The target is a DUF305 domain-containing protein from Actinomycetota. Its binding site spans several helices and a loop near the C-terminus, mixing hydrophobic and charged side chains.

Target sequence: MWLRRPFTILLLLAAACGGDADAGPAPGDYFQQLLRVSETAHIQERGLRRELQSRLEDAPAGEDRMAVLAVFVDQSARLYEDVVDALRQLDPPQELAGAQRDYLEAWRSQLHLMRQVRDAGFPGPGPILDALEAPAFSDAAAETKVRCEDLQAAVTASGSDVDLVCDGRPS

The starting design is a 74-residue minibinder: MRRRVLWPILFSAAGAEFPEEMARFIREKLESGEPFSEEDYEEGVRIWNRILGPDGPEDRENLINIFLLLFRQD

Predicted structure:
């Protein structure tokens, strides 16, 4: 039985800081919430990849490695579902709404493809190598990066110093 | 753009591409049916390091290891 918990996602606990009776959420609340979503996603993705490596090292045969991969894909899909849910719950300033929507849709497209991988199964290394070479997945990842960069530009133009780390490297 | 984000399931944080050279290397090993030798592992690492370059992701070693372990032959 592979680990299915503790990947409980804390992204649903991102509290809105709007409590002032005279004001709705300030733009700074959106930026901090967006940063928290990004940081949590990066941390959890890194954890999943490190666990994947550890379990692959311990797998005695190719069939066991395919089972390990199946657990990883299921856990990744759940993580991506939580990212999509967290992004959907954000309330962007009007000038960022379009970029936020496009970013969210790019994440939804990646989630859709990840669910297709999960549902198709893991018959062996050859078919997995074919899937890795398929342009649909690299195109979806590249689109997410482009939408991240567009959102980052809008965030920066709004005067925020939040870094979404669109290329996966801390600034 | 020098780098593209590849398949997010395995390279979610990376600016890495899954290049034809690495795919060819792995297909040759899969077709041979022989277990990965220590020399094969070292060659796979050299190919990945050449592709990712000095500006590769911070989790470079983790990604290289996942990929080589996933496709290793017993």

All structures and effects on binding described here are computed, and none is a laboratory measurement. Each mutant is made from, and compared with, the best design so far, called the incumbent. Residues belong to the binder unless identified as the target's.

## Mutant 1

Q: Is the target predicted to be bound less tightly after S12A, A13S and N65L?

A: Yes, much less tightly, and the starting design remains the incumbent. Originally, loop residue S12 grazes target E45 and R49, A13 in helix 1 has no stable partner, and N65 in helix 3 rests against target Q53. The mutant cannot be placed reliably, so neither the cause nor the responsible replacement is clear.

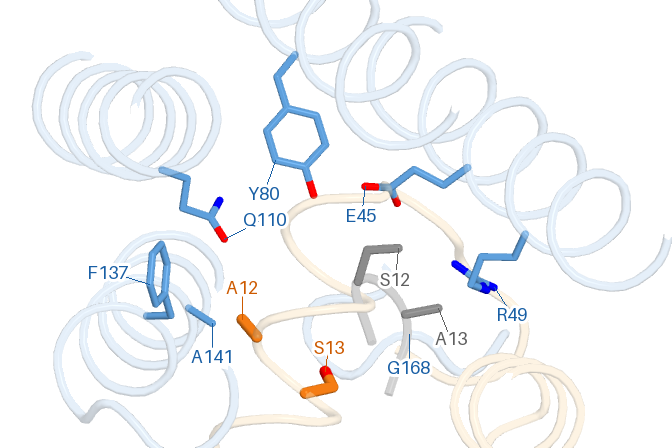
S12A and A13S near target E45, R49 and A141, with old side chains gray, new ones orange and target residues blue. The close-ups each come from a single predicted structure, whose polar contacts are dashed; the text goes by what most predictions agree on, which may be fewer bonds.

## Mutant 2

Q: Is predicted binding impaired by R2K?

A: No, it's preserved, and the incumbent stays. Both side chains are positive, and neither holds a lasting contact from the N-terminal loop. The pose shifts and F11 meets target V73 and L132, without evident benefit.

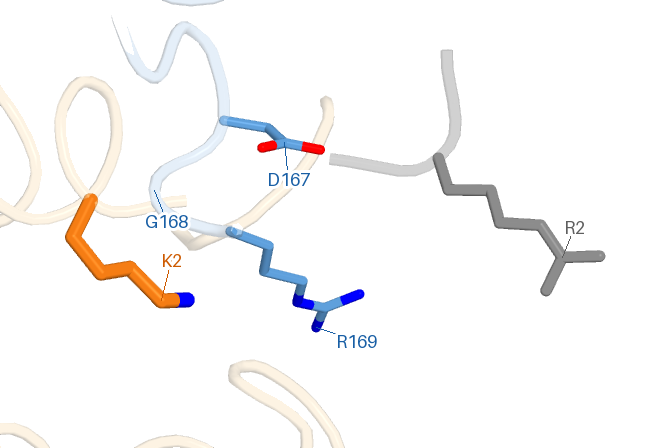
R2K with target D167, G168 and R169.

## Mutant 3

Q: Do R2K, F67L and L68F together improve modelled complementarity with the target?

A: Yes, predicted binding improves, and all three are carried forward. In helix 3, F67 lies against target L132, which the smaller leucine only brushes. Positions 2 and 68 have no persistent contacts before or after. The binder moves, bringing its L69 against target Q53, while L30 leaves target P125 and D59 leaves target R46. Since R2K alone is neutral, the helix replacements probably matter, but the contacts do not explain the gain.

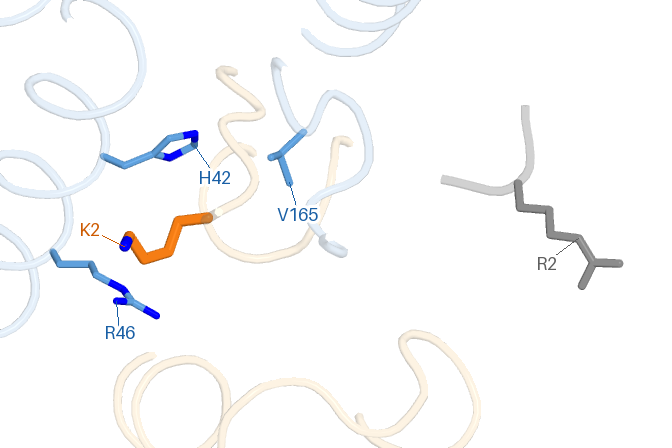
R2K with target H42, R46 and V165.

## Mutant 4

Q: Is the target expected to be bound less tightly after L70Y?

A: Yes, far less tightly, so L70 stays. This helix 3 leucine nestles against target L56 and L69, whereas the tyrosine mutant has no dependable pose. A bulky ring with a polar hydroxyl may fit poorly among these aliphatic side chains.

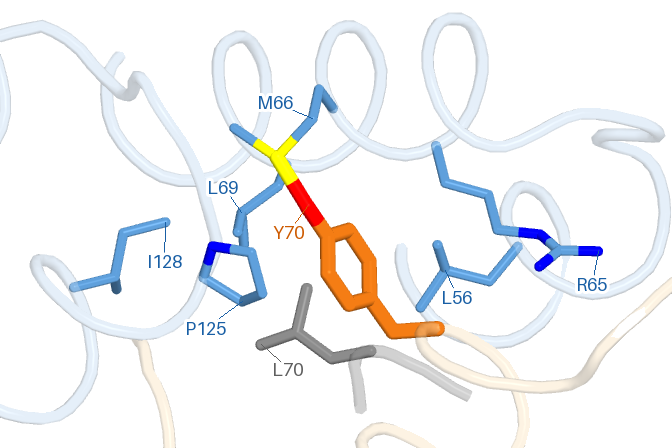
L70Y with target L56, R65, M66 and L69.

## Mutant 5

Q: Is computed binding impaired by E20A?

A: Not at all; it's greatly enhanced, and this mutant becomes the incumbent. E20 in helix 1 has no regular partner, while alanine lightly touches target L132 and E133. Removing a negative charge near target E133 may relieve repulsion.

The pose also changes. W7 trades target L132 for S38, L6 reaches target H42, R4 hydrogen-bonds to target S171, and I9 leaves target F72. Some of the benefit may therefore come from reseating the N-terminal loop.

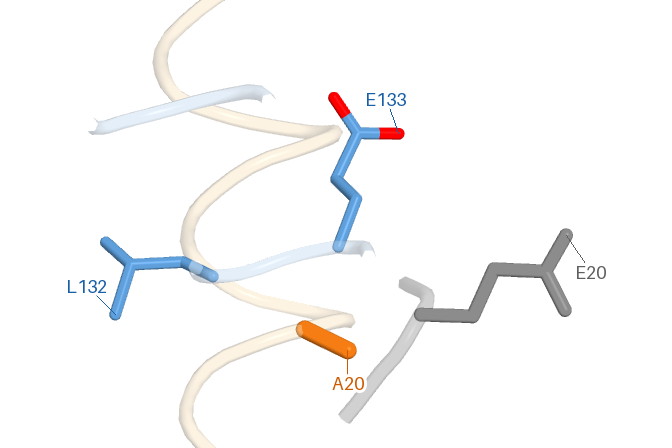
E20A with target L132 and E133.

## Mutant 6

Q: Do L6I, A23R and N62S improve the predicted fit to the target?

A: No, modelled binding worsens sharply, and the incumbent stands. In a shifted pose, loop position 6 moves from target H42 and P170 to A41 and W107, while W7 loses target S38 and W107. In helix 1, R23 gains a salt bridge to target E133 but gives up alanine's contact with target L132. In helix 3, N62 hydrogen-bonds to target R49 and Q53, whereas the shorter serine merely skims the latter. Any of these losses could outweigh the new salt bridge.

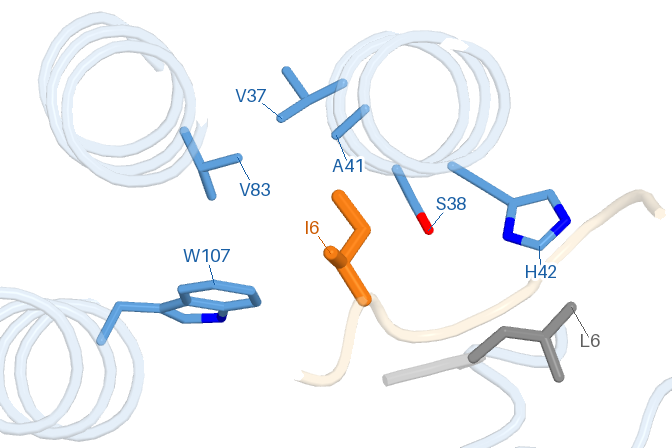
L6I with target A41, H42 and W107.

## Mutant 7

Q: Is the target predicted to be held less tightly after K2W, W7Y and L67G?

A: Yes, much less tightly, and none is kept. W7 sits against target L34, S38, Y103 and W107, hydrogen-bonding to Y103. In the altered pose, tyrosine only grazes target M114 and A131. Position 2 loses target D161, and position 67 loses its faint touch on target L132. Vacating the tryptophan's pocket is a plausible cause, but glycine may also destabilize helix 3, and the effects cannot be separated.

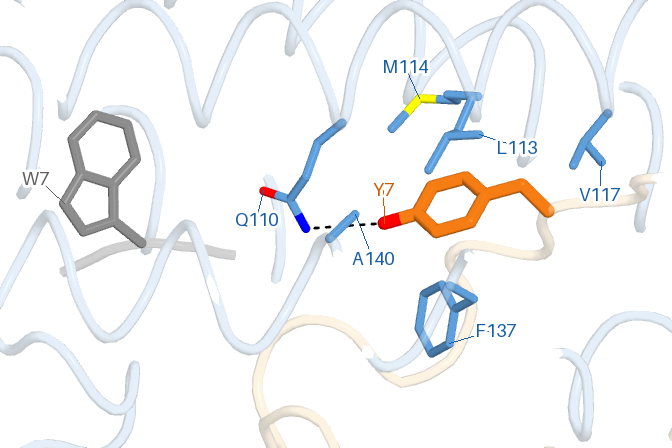
W7Y with target Q110, M114, V117 and F137.

## Mutant 8

Q: Is modelled binding impaired by F71P?

A: Yes, severely, so F71 is retained. At the end of helix 3, its ring covers a hydrophobic patch formed by target P125, I128, L129 and L132. The proline mutant has no trustworthy placement. Proline removes both the ring and a backbone NH, so it probably costs packing and may distort the helix end.

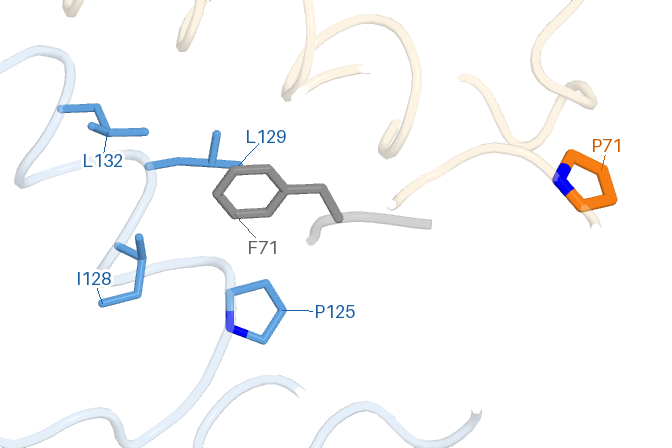
F71P with target P125, I128, L129 and L132.

## Mutant 9

Q: Does G53S improve computed complementarity at the interface?

A: No, predicted binding worsens, and glycine stays. G53 lies in a loop, just touching target R169. Serine loses that contact, and R4's hydrogen bond to target S171 disappears. The loop may need a backbone shape that glycine adopts more easily.

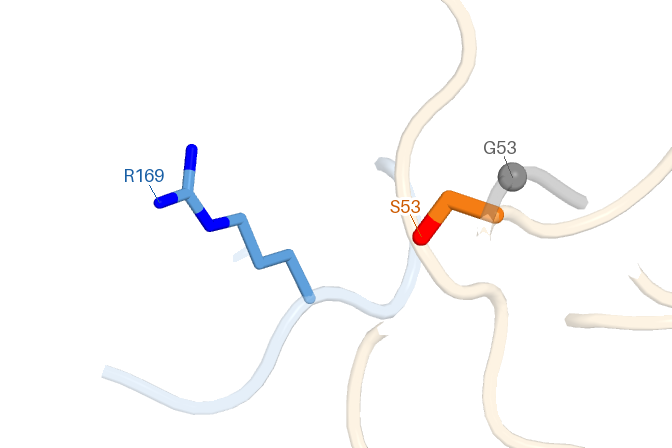
G53S with target R169.

## Mutant 10

Q: Is the target expected to be bound less tightly after P19L?

A: No, more tightly, making this the new incumbent. Early in helix 1, proline hardly reaches target L132, while leucine packs against it, a likely hydrophobic gain. The target's C-terminal loop also engages differently: L6 meets target V165, A14 forms a backbone hydrogen bond with target D167, and R4 switches from target S171 to the backbone of P170. The S171 bond, also lost with G53S, thus seems dispensable.

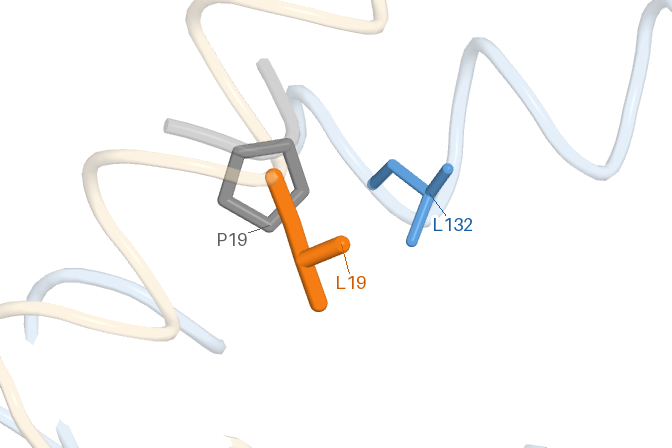
P19L with target L132.

## Mutant 11

Q: Is predicted binding impaired by F11L, I51E and D59W?

A: Yes, impaired, and the incumbent is unchanged. At loop position 11, leucine keeps phenylalanine's partners, target L79, Y80 and W107, but loses the backbone hydrogen bond to target Q110. Position 51 in helix 2 bonds to target R169 through its backbone either way. In helix 3, W59 lies against target H42 and R49, sacrificing D59's salt bridge to that arginine. The lost charge pair and the smaller side chain at 11 are both possible causes.

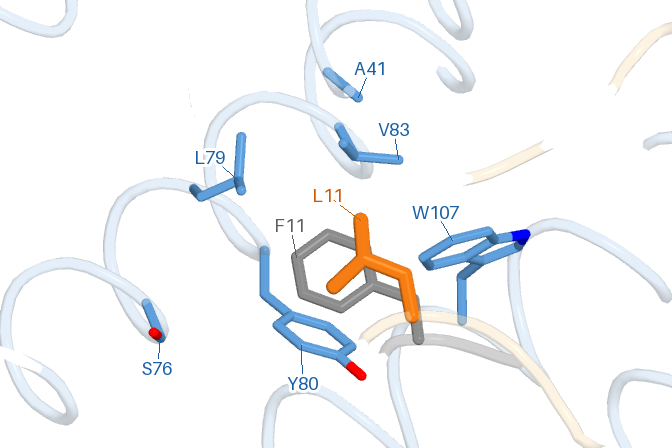
F11L with target L79, Y80 and W107.

## Mutant 12

Q: Do W7F, I9Y and A14R improve modelled complementarity with the target?

A: No, predicted binding is essentially unchanged, so none is adopted. F7 stays against target V37, S38, V83 and W107, losing tryptophan's hydrogen bond to target Y103 but gaining a backbone bond to target H42. Y9 leans on target H42 and P170, where I9 only brushes target E45 and P170. R14 adds a salt bridge to target D167 but approaches the like charge of target R169. Gains and losses may cancel.

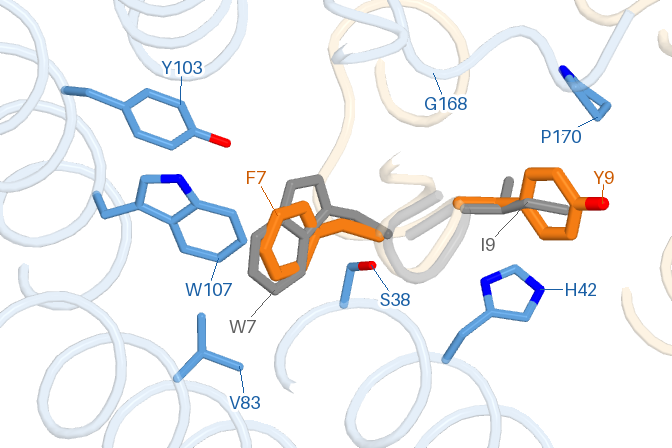
W7F and I9Y with target S38, H42, W107 and P170.

## Mutant 13

Q: Is the target predicted to be bound less tightly after N65Q?

A: No, about equally tightly, and N65 stays. Both amides make only glancing contact with target Q53 from helix 3, so extra length appears to add little. F11's backbone hydrogen bond to target Q110 is lost without apparent cost, which makes it a weaker suspect in mutant 11.

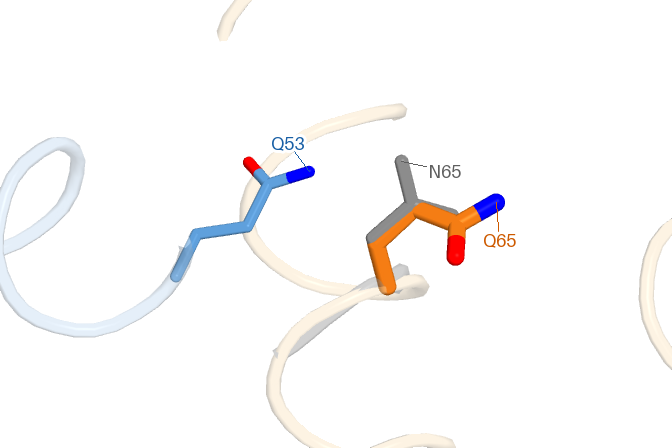
N65Q with target Q53.

## Mutant 14

Q: Is computed binding impaired by R3V?

A: No, it's preserved, and the incumbent remains. In the N-terminal loop, valine loses arginine's contact with target V162 but still meets target L35 and keeps the backbone hydrogen bond to target D163. Neighboring R4 gains a salt bridge to that aspartate. Backbone pairing may matter more at position 3 than charge.

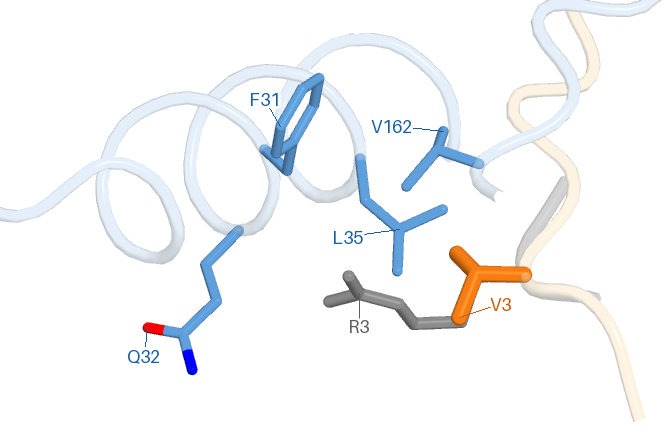
R3V with target L35 and V162.

## Mutant 15

Q: Do R27L, I51A and I66E improve the predicted fit at the interface?

A: No, modelled binding worsens, and they are dropped. In helix 1, L27 still meets target L129 but cannot keep arginine's salt bridges to target D130 and E133. A51 retains the backbone bond to target R169. In helix 3, E66 gains a salt bridge to target R49 but loses isoleucine's packing against target L52. The changes at 27 and 66 seem the likelier causes, though neither is tested alone.

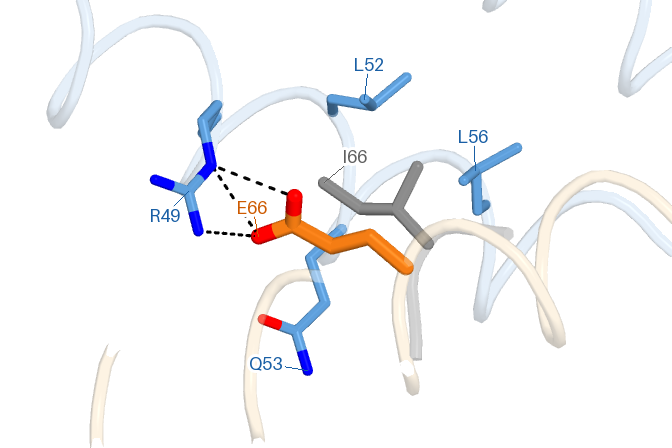
I66E with target R49, L52, Q53 and L56.

## What the target wants

The best design is mutant 10, carrying R2K, P19L, E20A, F67L and L68F. It is predicted to bind far better than the start, with a confidently modelled interface.

Final sequence: MKRRVLWPILFSAAGAEFLAEMARFIREKLESGEPFSEEDYEEGVRIWNRILGPDGPEDRENLINILFLLFRQD

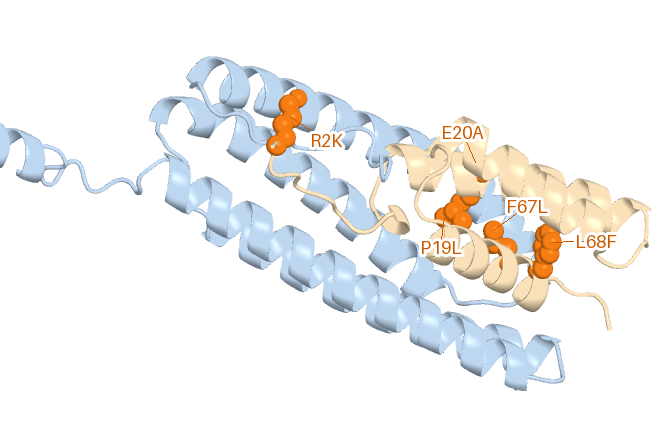
The final complex, with the target pale blue, the binder pale orange and the side chains that differ from the start as orange spheres.

The predictions favor hydrophobic anchors, most clearly leucine at 70 beside target L56 and L69, phenylalanine at 71 on the patch from target P125 to L132, and leucine at 19 against target L132. Alanine is strongly preferred to glutamate at 20, near target E133, and glycine to serine at loop position 53.

Combined replacements give less certain guidance. They suggest keeping W7, or possibly phenylalanine, in the pocket by target W107, with F11 against target L79 and Y80 and I66 against target L52. They also favor positive R27 facing target D130 and E133, negative D59 facing target R49, and N62 for hydrogen bonds to target R49 and Q53. Positions 2, 3 and 65 tolerate the single replacements tried.

The modelled results argue against tyrosine at 70, proline at 71, and giving up established packing for the sake of a new salt bridge.